User: The target is a bacterial regulator of autolytic activity: MKTQTRREIGTQLSFALYGAASRMNRLHKPFLAPLGLTFPQYLVMLELFNETPRTVGDLGGKLGMDTGTITPVLKRLEAAGRVRRTRDRTDERRVLITLTDEGRALQDALWRITDNIKSACRLSDAKLEELRDTLNDFAHPADR
The starting nanobody is: EVQLVESGGGLVQAGGSLRLSCVASGILISKYVMAWYRQPPGNERDWVATIYRTKIRYADSVKGRFTVSRDNAKNTLYLQMNSLEPEDTATYYCWDLYGNIWGQGTLVTVSS

Here is the predicted structure of the unmutated complex.
Amino acid sequence: MKTQTRREIGTQLSFALYGAASRMNRLHKPFLAPLGLTFPQYLVMLELFNETPRTVGDLGGKLGMDTGTITPVLKRLEAAGRVRRTRDRTDERRVLITLTDEGRALQDALWRITDNIKSACRLSDAKLEELRDTLNDFAHPADR
Amino acid sequence: EVQLVESGGGLVQAGGSLRLSCVASGILISKYVMAWYRQPPGNERDWVATIYRTKIRYADSVKGRFTVSRDNAKNTLYLQMNSLEPEDTATYYCWDLYGNIWGQGTLVTVSS
């Protein structure tokens, strides 16, 4: 058995990414569960606070979710009274997403969750920024 | 300084009722997400109920038996617990989501 030249799981990027994503979900759950939100629903709400109305396609593109992934998320948010889905009057092939009054009322709480998670990560602001930039470069490689 | 102080716990027979109080200082509970949690002996904290603006949400295990209310003039959150069962035995905490602040808890013991 090789003891030094094996590809140890601890040196694999895929394992590191899996572990980091799993921990982020665990960090969010105590804050999201009392609000009745899943992590994907939380991401959708955060993006809608930045810009609304949005098409389903625009939201999916921004969040890296295809139609089959984001549509169930949006349906559950609508059933919970947080968003409204309507057909675009100018193009009935498009569905527009807007915030309800109840959805808009969550903005301060969800922005506070973002702050609380940052504190719970136990990384300096400099290390968090470096990590985010590296992950963004990895996920969205530049054309040049 | 934000502080949350729970009270009203005690020993009660199954089928009985208790009302817990959480007195807040340093924040206005009417403006924030407040929640009740409980920690059964030897277990993790479990969510019980949340109040935010006009919305109240309950865990399925307590729905219909527990009621959350608040008195804004006294800055106090309440948990009315009816039809208590031995499984409701736990230390009950109130929680401020915004500051991530917990009270010290109040023990509820339900005997059969």
């Amino acid at each position: 058995m090789k003891t030094q030249t094996r590809r140890e799981i601890g040196t694999q990027l895929s394992f590191a990414l899996y572990g980091a994503a799993s921990r982020m979900n665990r960090l969010h759950k105590p804050f999201l569960a009392p609000l009745g939100l899943t992590f994907p629903q939380y991401l959708v709400m955060l993006e809608l606070f930045n810009e609304t109305p949005r098409t389903v396609g625009d939201l999916g593109g921004k969040l890296g979710m295809d139609t089959g992934t984001i549509t169930p998320v949006l349906k559950r948010l609508e059933a919970a009274g947080r968003v409204r889905r309507t057909r675009d009057r100018t193009d009935e092939r498009r569905v527009l997403i807007t915030l309800t009054d109840e959805g808009r009322a969550l903005q301060d709480a969800l922005w506070r969750i973002t702050d609380n998670i940052k504190s719970a990560c136990r990384l300096s602001d400099a290390k968090l920024e470096e990590l985010r930039d590296t992950l963004n470069d990895f996920a969205h490689p530049a054309d040049r | 300084e934000v502080q949350l102080v729970e009270s009203g716990g005690g020993l009660v027979q199954a089928g009985g009722s208790l009302r817990l109080s959480c007195v807040a200082s340093g924040i206005l509970i009417s403006k924030y997400v407040m929640a009740w949690y409980r920690q059964p002996p030897g277990n993790e904290r479990d969510w019980v109920a949340t109040i935010y603006r006009t919305k109240i949400r309950y865990a399925d295990s307590v729905k219909g038996r527990f009621t959350v209310s608040r008195d804004n003039a006294k800055n106090t959150l309440y948990l009315q617990m009816n039809s208590l069962e031995p499984e409701d035995t736990a230390t009950y905490y109130c929680w401020d989501l915004y500051g991530n602040i917990w009270g010290q808890g109040t023990l509820v013991t339900v005997s059969s």
Where do they meet?

Reply: On a mostly helical target surface, spanning Pro30 to Leu35 and Glu102 to Asn116. The nanobody's framework meets the first stretch, while CDR2 and CDR3 reach both. Numbering is sequential along each chain, with no antibody scheme. However believable, the structures and binding effects here are computed, not measured.

User: What does arginine in place of the binder's Tyr52 do?

Reply: This CDR2 tyrosine rests against target Ala105 and Leu106 and hydrogen-bonds to the Ala105 backbone. With arginine, the modelled interaction gets much weaker. No reliable pose emerges, perhaps because a flexible, charged chain suits this nonpolar patch poorly. The starting design remains the reference, the best so far, on which each step builds.

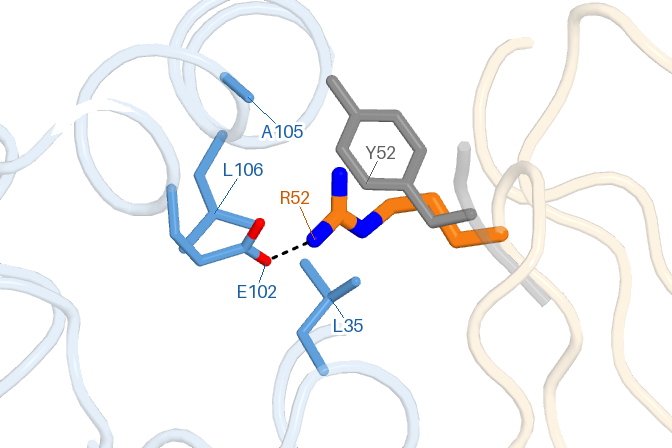
Arginine (orange) in place of binder Tyr52 (gray), with target Leu35, Glu102, Ala105 and Leu106 in blue. Here and below, any dashes link polar atoms that lie close in one sampled model; the text follows the consensus of the predictions, so the two can differ.

User: And serine in place of Asn100?

Reply: Asn100, in CDR3, lies against target Phe31. The modelled interaction gets stronger, and this becomes the reference. Serine has no lasting contact, but the binder shifts: its Val33 moves from target Leu35 to Ala109, its Tyr52 hydrogen-bonds to target Arg82, and its Tyr37 loses a bond to the target's Pro30 backbone. Any benefit seems indirect.

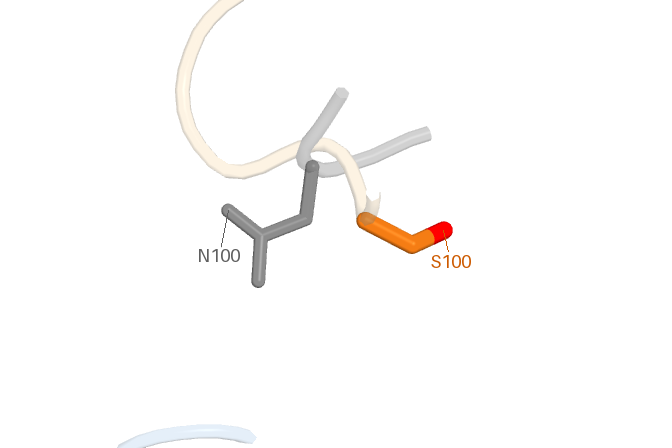
Serine in place of binder Asn100, with the old binder laid onto the new pose and no target residue near enough to draw.

User: What about threonine in place of Tyr32, with proline in place of Arg53?

Reply: Tyr32, in CDR1, touches target Arg112. Arg53, in CDR2, forms salt bridges with target Asp101 and Glu102 and touches Ala105. By the model, this variant is far less likely to bind, and its placement is uncertain. Proline cannot form those bridges and may distort the loop, but this step cannot separate the mutations.

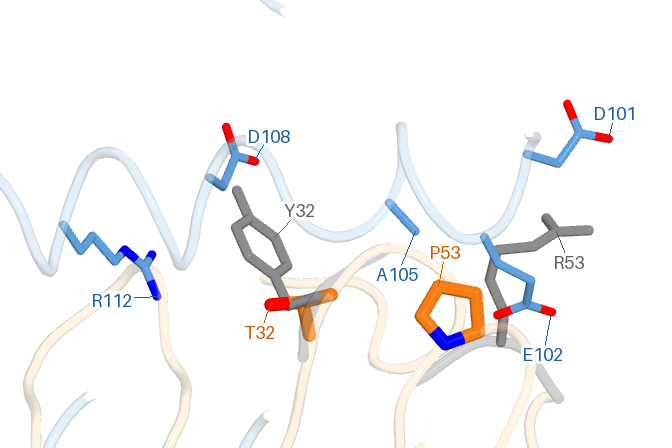
Threonine and proline in place of binder Tyr32 and Arg53, laid onto the earlier pose beside target Asp101, Glu102, Ala105 and Arg112.

User: Suppose we put glycine in place of Tyr52 and histidine in place of Arg57?

Reply: Tyr52 now contacts target Arg82 and Leu106. Arg57, also in CDR2, hydrogen-bonds to the target backbone at Ala33 and Pro34 and lies along Leu35 and Gly36. The pair greatly weakens the modelled interaction, leaving no dependable pose. Glycine removes the ring and histidine has less reach than arginine; either could be responsible.

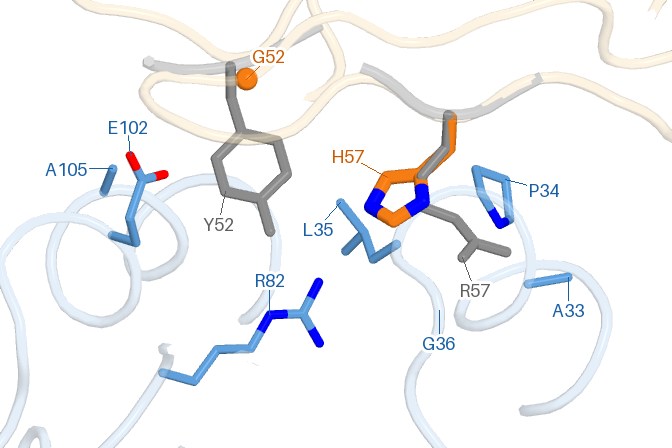
Glycine and histidine in place of binder Tyr52 and Arg57, laid onto the earlier pose near target Ala33, Pro34, Arg82 and Ala105.

User: How does phenylalanine in place of Tyr98 fare?

Reply: This CDR3 tyrosine touches target Phe31, Arg112 and Ile113 and hydrogen-bonds to the Phe31 backbone. Binding becomes far less likely, by the model, which settles on no clear arrangement. Only the hydroxyl is removed, so its hydrogen bond probably matters in this reference's pose.

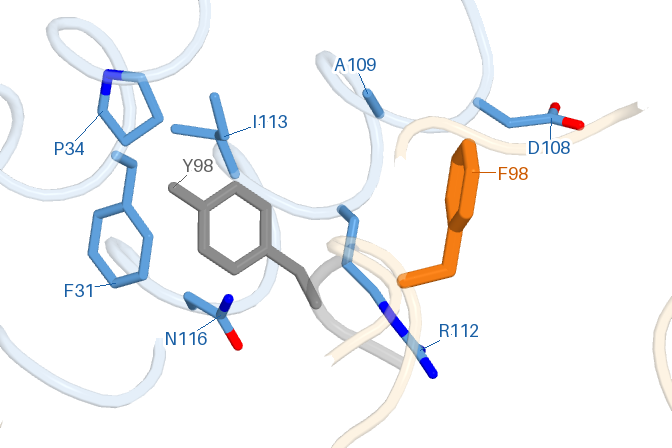
Phenylalanine in place of binder Tyr98, with target Phe31, Arg112, Ile113 and their neighbours.

User: And threonine in place of Tyr32 by itself?

Reply: That removes the ring lying against target Arg112. The modelled interaction strengthens, so Thr32 joins Ser100 in the reference. Threonine makes no stable contact, but the pose moves. Binder Ala35 and Tyr37 meet target Pro34, and Tyr37 regains its bond to target Pro30, while binder Tyr52 leaves target Arg82 and Leu106. Closer seating on the prolines may explain the gain. The result also implicates proline at binder position 53 in the earlier pair's setback.

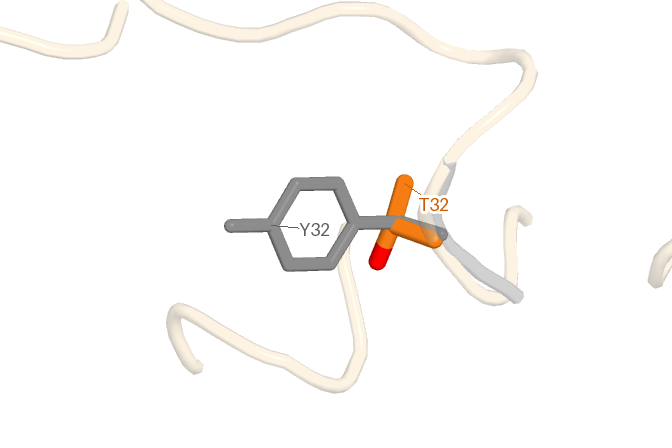
Threonine in place of binder Tyr32, with the old binder superimposed on the new pose and no target residue within drawing range.

User: What happens with tryptophan in place of Arg57?

Reply: Arg57 bonds to the target backbone at Ala33 and Pro34, though it sits near the target's similarly charged Arg82. The modelled interaction comes out much weaker. Tryptophan only grazes target Pro34 and Arg82, and binder Tyr98 loses contact with target Asp108. The backbone bonds apparently outweigh any charge repulsion.

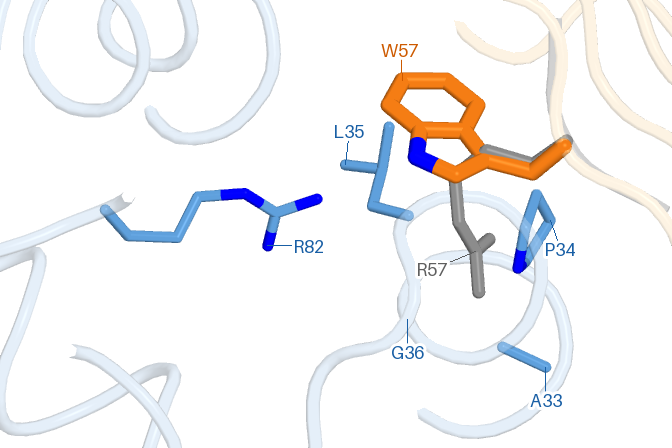
Tryptophan in place of binder Arg57, beside target Ala33 through Gly36 and Arg82.

User: How about arginine in place of Tyr52 on the current reference?

Reply: Here the tyrosine touches target Ala109 and bonds to the Ala105 backbone. The variant is far less likely to bind, by the model, and again lacks a credible pose. This helix face seems to prefer a ring to a positive charge in both backgrounds.

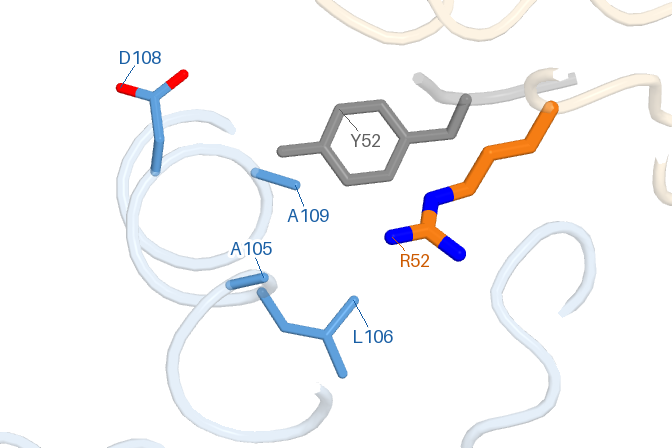
Arginine in place of binder Tyr52, near target Ala105, Leu106, Asp108 and Ala109.

User: What about asparagine in place of Trp95?

Reply: Trp95, in CDR3, covers target Pro30, Phe31 and Pro34. This mutation makes the modelled interaction much weaker. Asparagine holds no steady contact, and the binder shifts. Its Arg53 gains a salt bridge to target Glu102, but its Ala35 and Tyr37 come away from target Pro34. A small polar group probably cannot cover this hydrophobic patch.

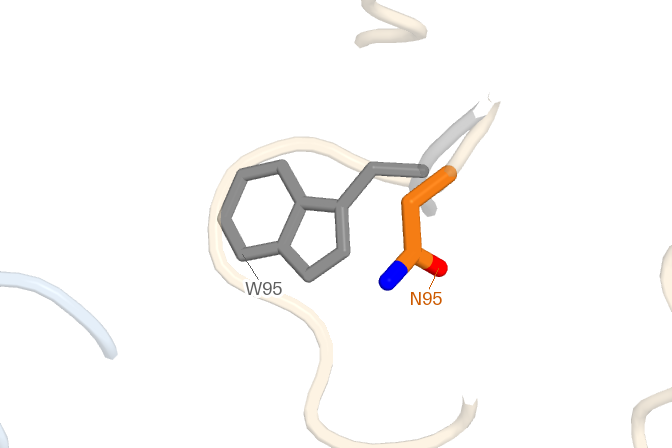
Asparagine in place of binder Trp95, with the old binder overlaid on the new pose and no target residue close enough to show.

User: And threonine in place of Leu97?

Reply: This CDR3 leucine nestles among target Phe31, Leu35 and Ile113, while its backbone bonds to target Asn116. The model rates binding far less likely and cannot place the variant reliably. Shorter and more polar, threonine presumably leaves that greasy space underfilled.

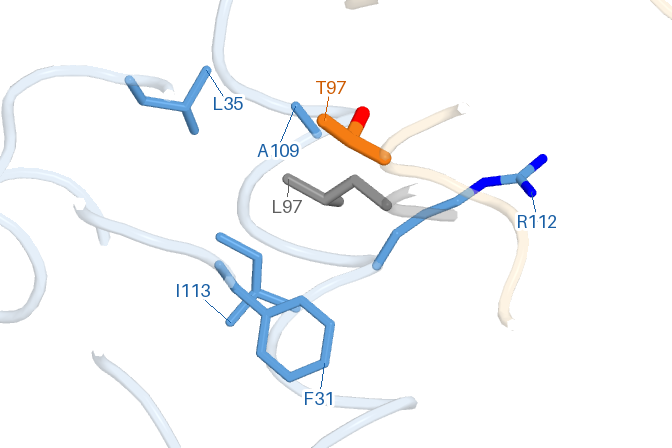
Threonine in place of binder Leu97, among target Phe31, Leu35, Ala109, Arg112 and Ile113.

User: What does tyrosine in place of Trp95 do?

Reply: It changes the ring covering target Pro30, Phe31 and Pro34. The modelled interaction weakens sharply, with no trustworthy pose to inspect. Being aromatic is apparently insufficient; the hydroxyl may be unwelcome against this nonpolar surface.

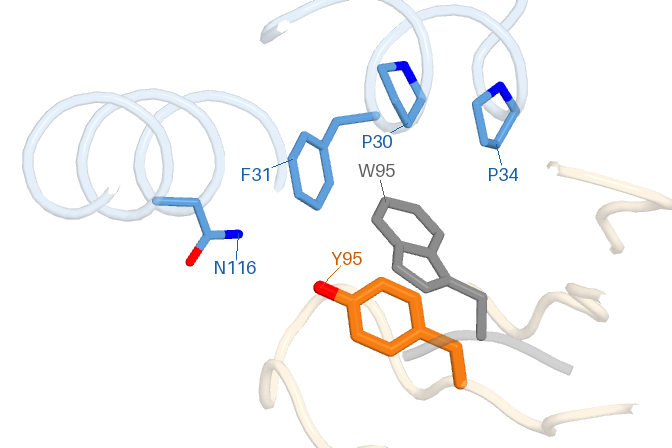
Tyrosine in place of binder Trp95, beside target Pro30, Phe31, Pro34 and Asn116.

User: How about alanine in place of Val33, plus isoleucine in place of Leu97?

Reply: Val33, in CDR1, touches target Leu35, and Leu97 contacts target Phe31, Leu35, Ile113 and Asn116. Together the mutations make binding much less likely, by the model, and no firm pose results. Lost bulk or altered branching could spoil the fit around target Leu35, but neither is isolated.

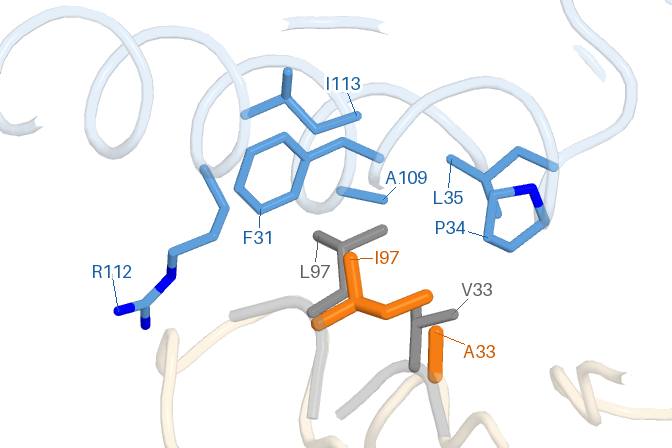
Alanine and isoleucine in place of binder Val33 and Leu97, near target Phe31, Pro34, Leu35 and Ile113.

User: And aspartate in place of Ser30, plus phenylalanine in place of Trp95?

Reply: Ser30, in CDR1, has no regular target contact, while Trp95 covers target Pro30, Phe31 and Pro34. The modelled interaction gets stronger, and both mutations enter the reference. Asp30 likewise finds no partner, and Phe95 touches target Phe31. Binder Leu97 now reaches target Pro34, while binder Arg53 leaves target Ala105. A compact ring without tyrosine's hydroxyl may fit better, although aspartate could contribute too.

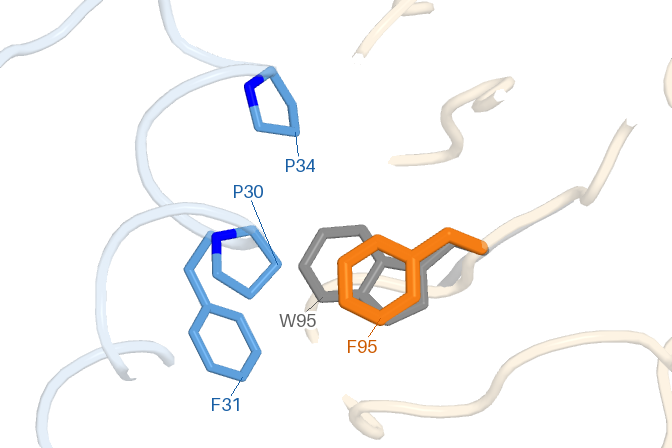
Phenylalanine in place of binder Trp95, with target Pro30, Phe31 and Pro34.

User: What about tryptophan in place of Tyr52, with phenylalanine in place of Tyr98?

Reply: Both tyrosines touch target Ala109; Tyr98 also meets target Arg112 and, through its backbone, Asn116. The modelled interaction is weaker, so the reference stands. Trp52 merely brushes target Ala105, whereas Phe98 keeps its predecessor's contacts and adds target Asp108. That suggests a poor tryptophan fit without proving it. Losing the hydroxyl may cost less than before, since Tyr98 no longer bonds to target Phe31 in this reference.

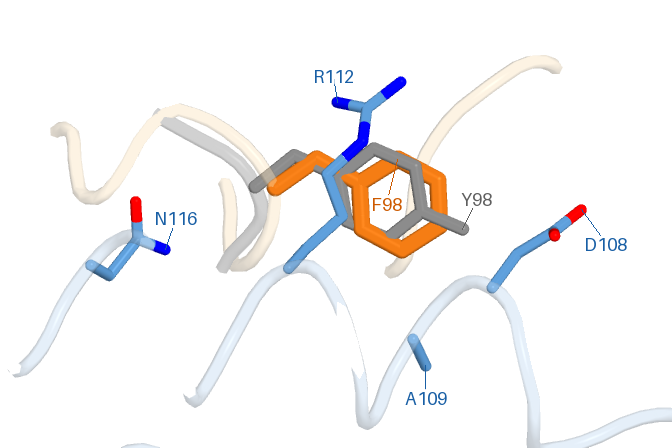
Phenylalanine in place of binder Tyr98, beside target Asp108, Ala109, Arg112 and Asn116.

User: And alanine in place of Phe95?

Reply: Phe95 leans on target Phe31. With alanine, the design is far less likely to bind, by the model, and has no convincing pose. A methyl group is probably too small to replace the ring's hydrophobic contact.

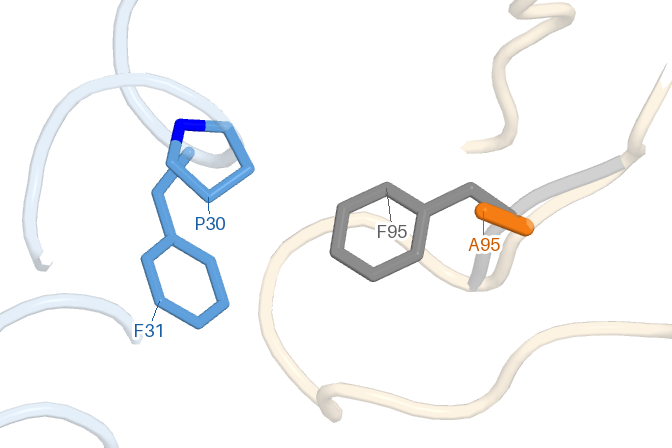
Alanine in place of binder Phe95, laid onto the earlier pose beside target Pro30 and Phe31.

User: Which design is best overall?

Reply: The one carrying Asp30, Thr32, Phe95 and Ser100. Its modelled interaction is much stronger than the starting design's, and its interface is confidently predicted.
Its sequence is: EVQLVESGGGLVQAGGSLRLSCVASGILIDKTVMAWYRQPPGNERDWVATIYRTKIRYADSVKGRFTVSRDNAKNTLYLQMNSLEPEDTATYYCFDLYGSIWGQGTLVTVSS

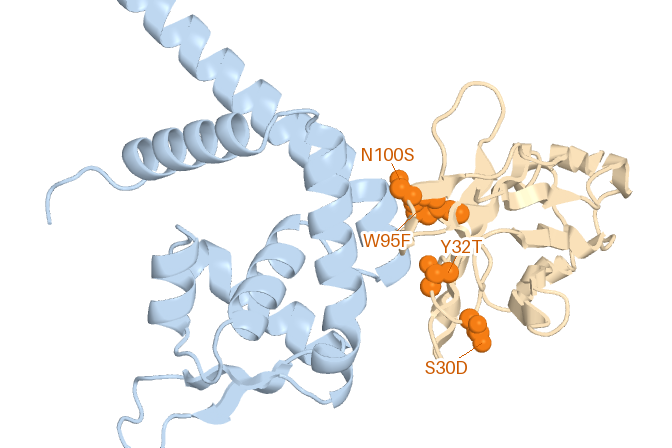
The whole final complex, with the target pale blue, the binder pale orange and side chains that differ from the start as orange spheres.

User: So what does this target want from a binder?

Reply: The predictions favor hydrophobic cover for target Phe31, Pro34, Leu35 and Ile113, supplied by phenylalanine at binder position 95 and leucine at 97. Binder Val33, Ala35, Tyr37, Trp47 and Thr50 complete the contacts around the target's prolines and Leu35.

Around that core, they favor binder tyrosines at 52 and 98 against the target helix bearing Ala109, and arginine at 57 to hydrogen-bond with the target backbone. Binder Arg53 and Lys55 pair with target Asp108 and Glu102. Small polar residues at binder positions 32 and 100 seem to help indirectly, through the pose.

They disfavor, on the binder, alanine, asparagine or tyrosine at 95, threonine at 97, arginine at 52, tryptophan at 57 and probably proline at 53. Phenylalanine at 98 is also a predicted risk, especially where the tyrosine hydroxyl has a partner.